Interviewer: The target is a BON domain-containing protein from Planctomycetia: MDYSRVLEDTQGVTPGTVERVEAHVQRRLGGQVNDLRVVVRGEGLVLQGRTRTYHAKQLAQHAVMEITELPILANEIQV

The starting binder is a nanobody: QVQLVESGGGLVQPGGRLRLSCAASGFTYSKYYMQWYRQSPGTERELVAAIFSSVDYTDYGDSVKGRFTISRDNAKTTVYLEMNSLKPEDTATYYCSAEVNLKQYWGRGTQVTVSS

A model of the two together, with the target as the first chain:
Amino acid sequence: MDYSRVLEDTQGVTPGTVERVEAHVQRRLGGQVNDLRVVVRGEGLVLQGRTRTYHAKQLAQHAVMEITELPILANEIQV
Amino acid sequence: QVQLVESGGGLVQPGGRLRLSCAASGFTYSKYYMQWYRQSPGTERELVAAIFSSVDYTDYGDSVKGRFTISRDNAKTTVYLEMNSLKPEDTATYYCSAEVNLKQYWGRGTQVTVSS
């Protein structure tokens, strides 16, 4: 079976790391955010998705900030 | 320089208990995701347990749920793995991992052997 670390070696960011952040936002907000994506840009993050209210958009950003100190460069979640 | 040092491994009989520790040093961050992985020869490394430093959330591999407990001491930048009801299939090298700001760090591992 696949033993090689080279196949899992992501230079500084692993594929699962972004998915873990997205999962945390979904746990905090449930169905208040749809099609959530967290995109890495340089050394910061861009949030994408859809919400019904500006309040939910801001809660999504707060949820990301609970688990990372990376700057959020843009919150592109559509209301 | 971030370093992760595992301790607490050893030889134990089936049904026994061990407590692993992972101490982080060189760590200037307050928000991180600590994980325990394990690997036996000829197998893929598998997630055992994980915990956030900054929110109340833990996760466990299916094979250890109910038997293992992860906990943290943020003042010491240390996480623990309490392993109960140990079985021969728990025999592996256990690795501590930390994810912070989308970067991942690994310890050197500690051996756990469960045998009669």
């Amino acid at each position: 079976m696949d033993y090689s670390r080279v196949l899992e070696d992501t230079q500084g960011v692993t594929p699962g790391t972004v998915e873990r952040v997205e999962a945390h936002v979904q746990r905090r907000l449930g169905g208040q955010v749809n099609d959530l994506r967290v995109v890495v840009r340089g050394e910061g993050l861009v949030l994408q998705g859809r919400t019904r209210t500006y309040h939910a958009k801001q809660l999504a950003q707060h949820a990301v900030m609970e688990i990372t100190e990376l700057p959020i460069l843009a919150n592109e979640i559509q209301v | 320089q971030v370093q992760l040092v595992e301790s607490g491994g050893g030889l134990v009989q089936p049904g026994g208990r061990l407590r692993l520790s992972c101490a982080a040093s060189g760590f200037t961050y307050s928000k991180y995701y600590m994980q325990w992985y394990r690997q036996s020869p000829g197998t893929e490394r598998e997630l055992v347990a994980a915990i956030f430093s900054s929110v109340d959330y833990t996760d466990y591999g299916d094979s250890v749920k109910g038997r293992f407990t992860i906990s943290r001491d943020n003042a010491k930048t240390t996480v623990y793995l309490e392993m109960n009801s140990l079985k021969p299939e728990d025999t592996a090298t256990y690795y501590c991992s930390a994810e912070v700001n989308l970067k991942q760090y690994w310890g050197r591992g500690t051996q756990v052997t469960v045998s009669s």

Where do they meet?

Designer: On target helices bearing T17, R20, H24, R27 and I67, and on loops around V13 and E69. Numbering is sequential along each chain, with no antibody scheme. Every structure and outcome here is computed, and none is measured.

Interviewer: The binder's Y33, in CDR1, rests against target R20. With Y33Q, would binding suffer?

Designer: Yes, predicted binding suffers. No reliable pose emerges, so I can only infer that the arginine needs a ring to lie against.

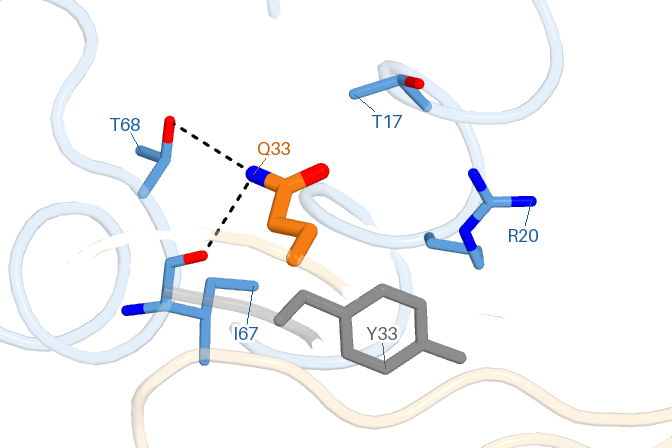
Y33Q near target T17, R20, I67 and T68, with the old side chain gray, the new one orange and target residues blue. Throughout, dashed lines are the polar contacts of just the one model drawn; the text goes by what most predictions agree on, which may be fewer bonds.

Interviewer: In CDR2, Y57 touches target R27. In CDR3, E99 forms a salt bridge with target R20, and K103 touches target G12. Would Y57E/E99T/K103R compromise the hold?

Designer: Unlikely; the modelled hold tightens, and this becomes the baseline. The pose shifts, and E57 pairs with target R27 and hydrogen-bonds to H24, while T99 and R103 find no lasting partner. The new charge pair may help, but this round cannot separate the changes.

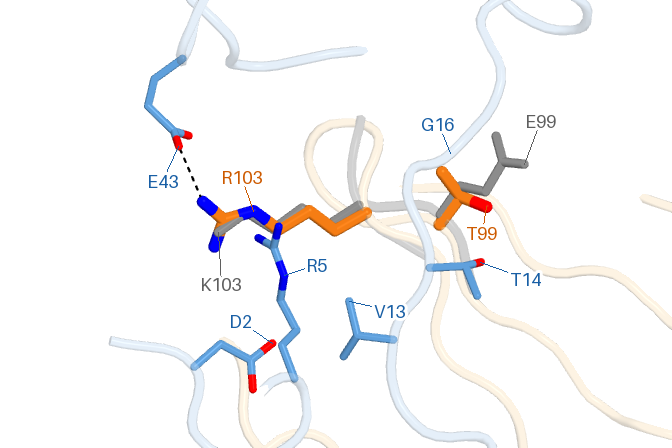
K103R and E99T, with the old binder laid onto the new pose and target residues including V13, T14 and G16.

Interviewer: Assess whether E57F, replacing that partner of target H24 and R27, damages binding.

Designer: It does; predicted binding falls sharply, with no dependable pose. This suggests that the arginine and histidine favor a carboxylate over a nonpolar ring.

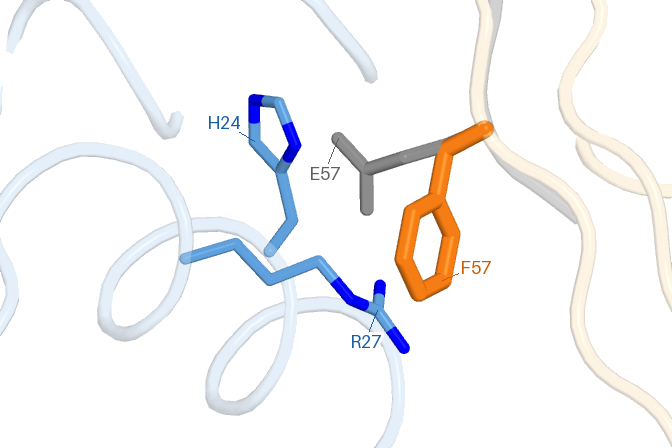
E57F beside target H24 and R27, with the variant laid onto the earlier pose.

Interviewer: F52 in CDR2 lies against target R20, H24 and I67. Would binding suffer with F52W?

Designer: No, it is predicted to improve, and W52 joins the baseline. The larger ring meets target R20 and I67. As the pose shifts, binder L102 gains a backbone hydrogen bond with target T14, though binder D59 loses a salt bridge to R20. The benefit may come from how the whole interface settles.

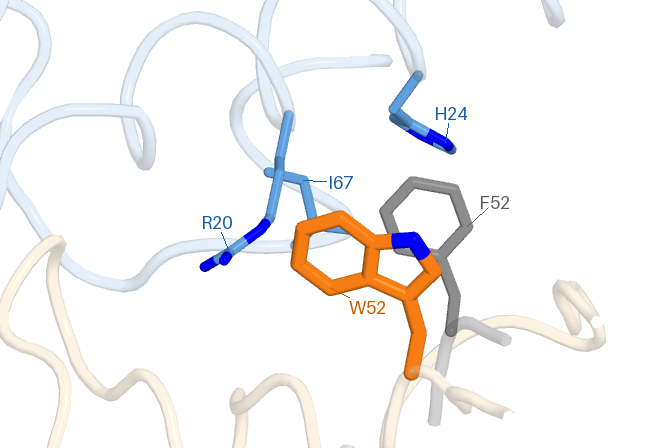
F52W with target R20, H24 and I67.

Interviewer: Would W52I, removing that ring from target R20 and I67, compromise the hold?

Designer: Yes, severely, in the prediction. Isoleucine touches target H24 and I67 but misses R20, and nearby binder V55 loses its contact with H24 and I67. A small branched side chain probably cannot span this surface.

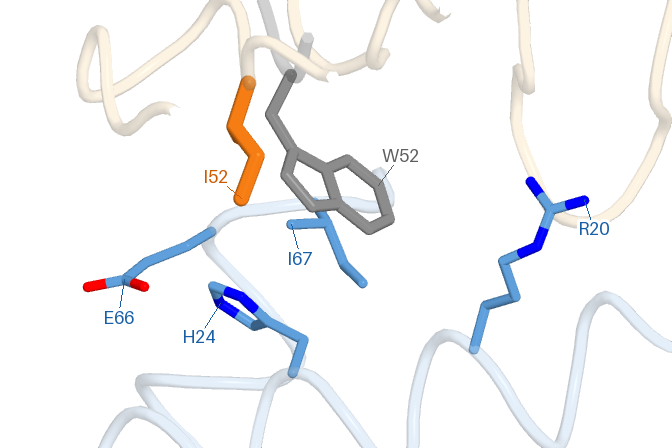
W52I with target R20, H24, E66 and I67.

Interviewer: In the current baseline, binder T99 touches target T17 and hydrogen-bonds to R20. Does T99D damage binding?

Designer: It doesn't; computed binding improves, so D99 is carried forward. It keeps the T17 contact and forms a salt bridge with R20, while binder Q35 reaches R20 and W52 reaches target V21. Adding charge on a similarly short side chain likely suits the arginine.

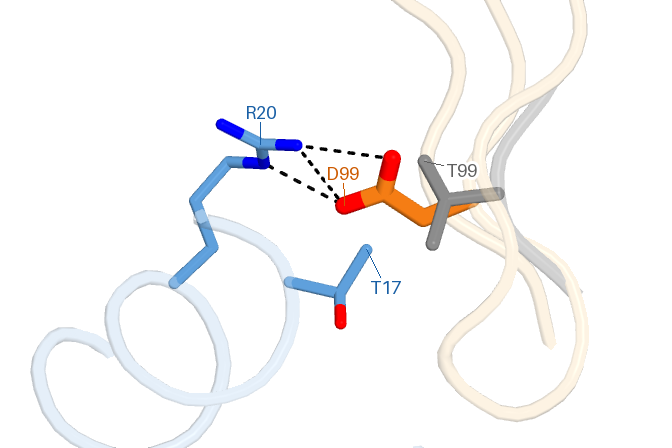
T99D with target T17 and R20.

Interviewer: Y29 in CDR1 leans on target E69, E57 engages target H24 and R27, and Q104 in CDR3 hydrogen-bonds to target T14 and R20. With Y29S/E57F/Q104V, would binding suffer?

Designer: Yes, it is expected to weaken. S29 hydrogen-bonds to target E69, but F57 merely rests on R27 and V104 only grazes T17. Lost polar bonds at 57 and 104 are plausible causes, though their shares are unclear.

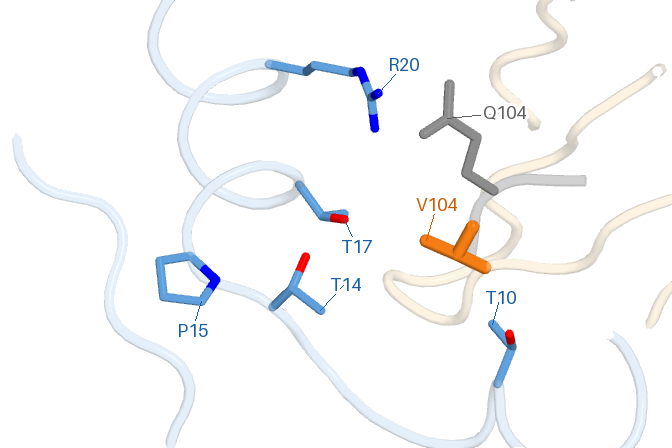
Q104V with target T10, T14, P15, T17 and R20.

Interviewer: L102 in CDR3 nestles among target V13, T17, V18 and L70, its backbone bonded to T14 and T17. Would L102T loosen the hold?

Designer: Yes, the predicted hold is far weaker. Threonine touches target V13 and V40, and those backbone bonds disappear. It is probably too short and polar for this hydrophobic pocket.

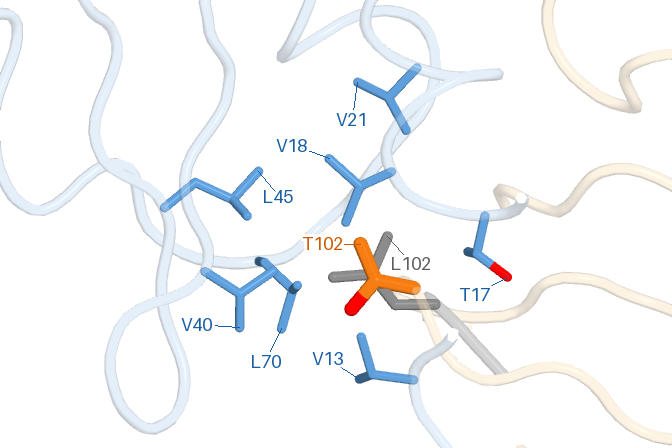
L102T among target V13, T17, V18, V40 and L70.

Interviewer: Binder R103 now touches target G12 and hydrogen-bonds to its backbone. Assess whether R103K damages binding.

Designer: It doesn't; modelled binding is stable, and the baseline keeps arginine. Lysine still touches G12 without the hydrogen bond, so that bond seems to add little.

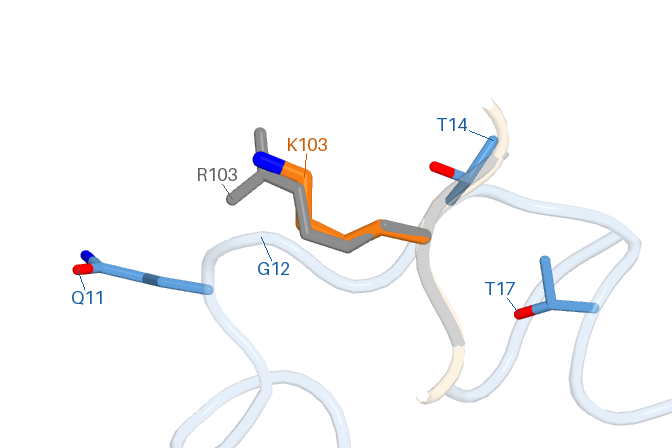
R103K with target Q11, G12, T14 and T17.

Interviewer: Binder Y29 touches target E69, W52 covers target R20, V21, H24 and I67, and D99 meets target T17 and R20. Would binding suffer under Y29S/W52F/D99E?

Designer: Yes, the predicted loss is large. S29 bonds to target E69 and E99 preserves the R20 salt bridge, but F52 reaches only I67. The smaller ring is a likely contributor, given the earlier gain from tryptophan, and the longer acid may also fit less well.

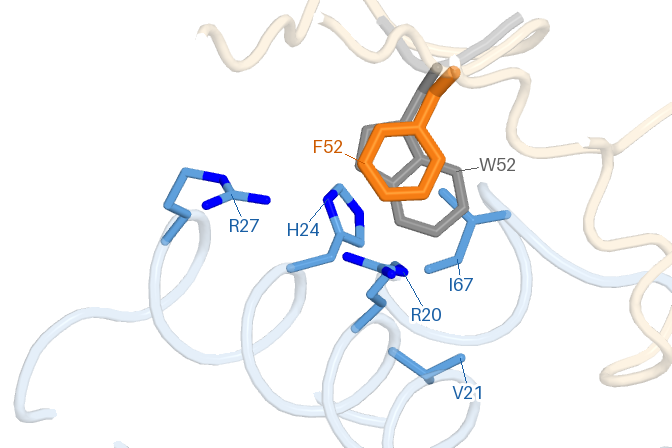
W52F with target R20, V21, H24, R27 and I67.

Interviewer: Binder Y33 still lies against target R20. Would Y33S compromise the hold?

Designer: Yes, the computed hold weakens greatly, and no trustworthy pose appears. Serine has a hydroxyl too, but presumably cannot replace the ring's broad surface.

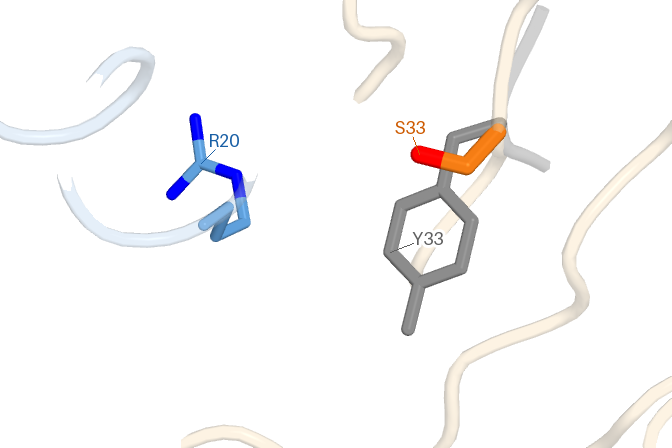
Y33S with target R20.

Interviewer: Does Y33L, at that same contact with target R20, damage binding?

Designer: It does; predicted binding suffers badly. Leucine still touches R20, but binder L102 loses its backbone bonds and binder D59 loses a salt bridge with target R27. Tyrosine's flat ring may help position the rest of the interface.

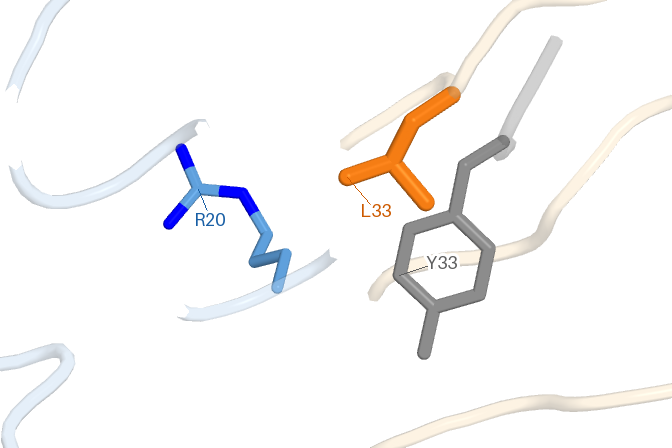
Y33L with target R20.

Interviewer: If Y29S alone replaced the ring resting on target E69, would binding suffer?

Designer: No, it is predicted to hold steady, and the baseline keeps Y29. Serine hydrogen-bonds to E69 while binder S30 loses its backbone bond there, apparently an even trade. That points toward the accompanying changes in the earlier rounds containing Y29S.

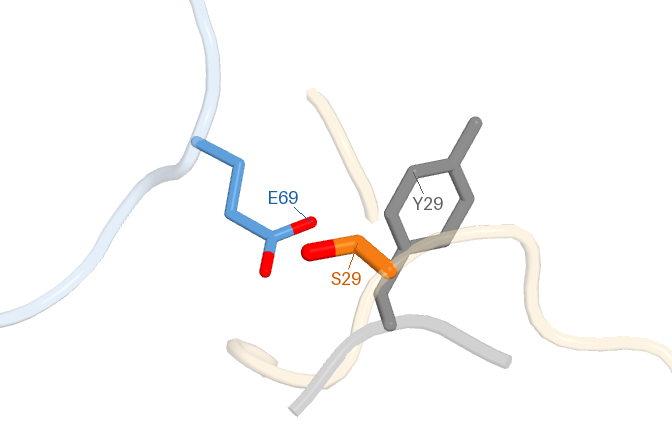
Y29S with target E69.

Interviewer: S30 in CDR1 bonds to target E69 through both backbone and side chain. Would S30D compromise the hold?

Designer: Unlikely; the modelled hold stays about the same, and S30 remains. Aspartate keeps the backbone bond but puts a negative charge near E69. The contacts don't explain why that is tolerated.

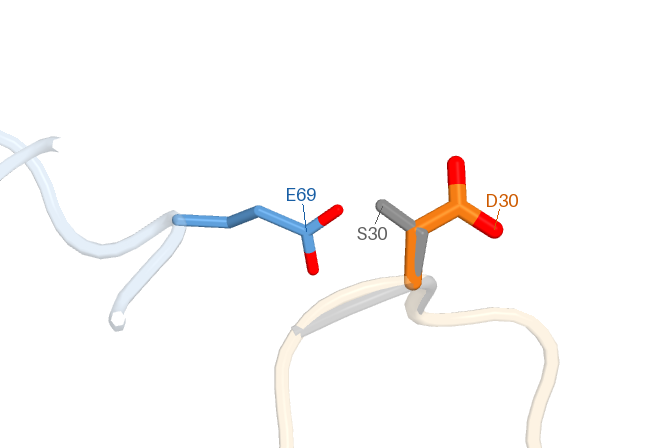
S30D with target E69.

Interviewer: T58 in CDR2 only brushes target R27. Assess whether T58D damages binding.

Designer: It doesn't; expected binding is much the same, and T58 stays. Aspartate also just skims R27, probably too poorly placed to form a salt bridge.

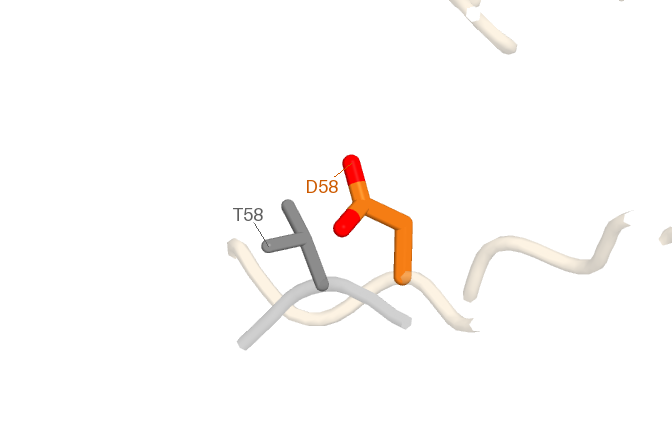
T58D, with no target residue close enough to be drawn.

Interviewer: Binder S30 bonds to target E69, Y33 rests on target R20, and E57 engages target H24 and R27. With S30D/Y33L/E57F, would binding suffer?

Designer: Yes, predicted binding drops steeply. D30 sits near the like charge of target E69, and L33 and F57 still touch R20 and R27 respectively, but the salt bridges to R27 vanish. Y33L and E57F are each costly alone, so they likely account for the loss.

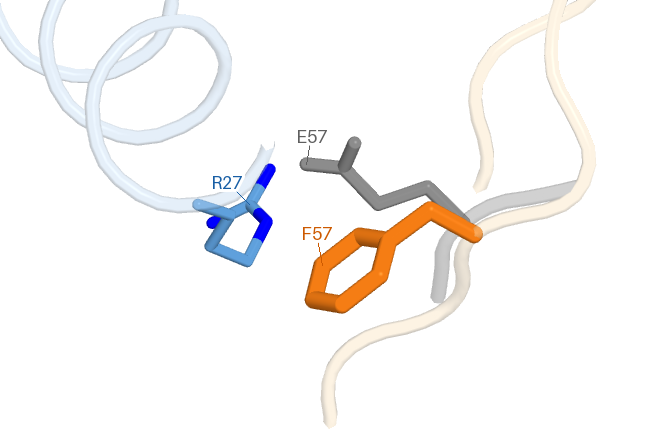
E57F beside target R27, with the old binder laid onto the new pose.

Interviewer: Which design comes out best overall?

Designer: The one carrying F52W/Y57E/E99D/K103R. Its interface is confidently modelled, and it is predicted to bind far better than the start: QVQLVESGGGLVQPGGRLRLSCAASGFTYSKYYMQWYRQSPGTERELVAAIWSSVDETDYGDSVKGRFTISRDNAKTTVYLEMNSLKPEDTATYYCSADVNLRQYWGRGTQVTVSS

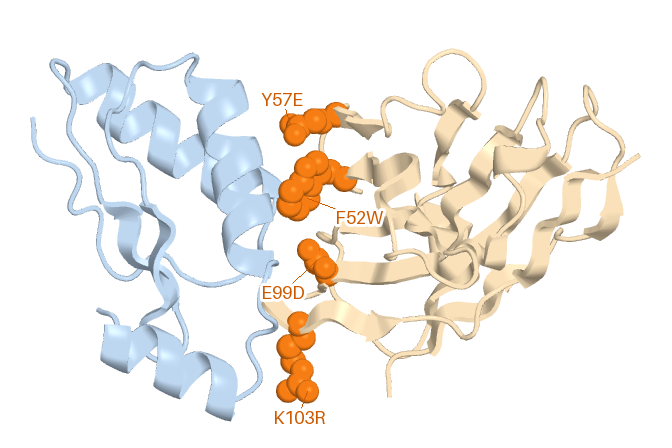
The final complex, with the target pale blue, the binder pale orange and side chains that differ from the start as orange spheres.

Interviewer: What does this target want from a binder?

Designer: The predictions favor aromatic rings around target R20: tyrosine at binder position 33 and tryptophan at 52, which also spans target V21, H24 and I67. They favor well-placed acids, with D99 facing target R20 and E57 facing target H24 and R27, and leucine at 102 in the hydrophobic pocket by target V13 and L70. Binder Q104 may be worth keeping, though it is never changed alone.

Binder positions 29, 30, 58 and 103 tolerate the substitutions tried. The predictions argue against losing the ring at 33, shrinking 52, trading the acid at 57 for a nonpolar ring, or putting a small polar residue at 102.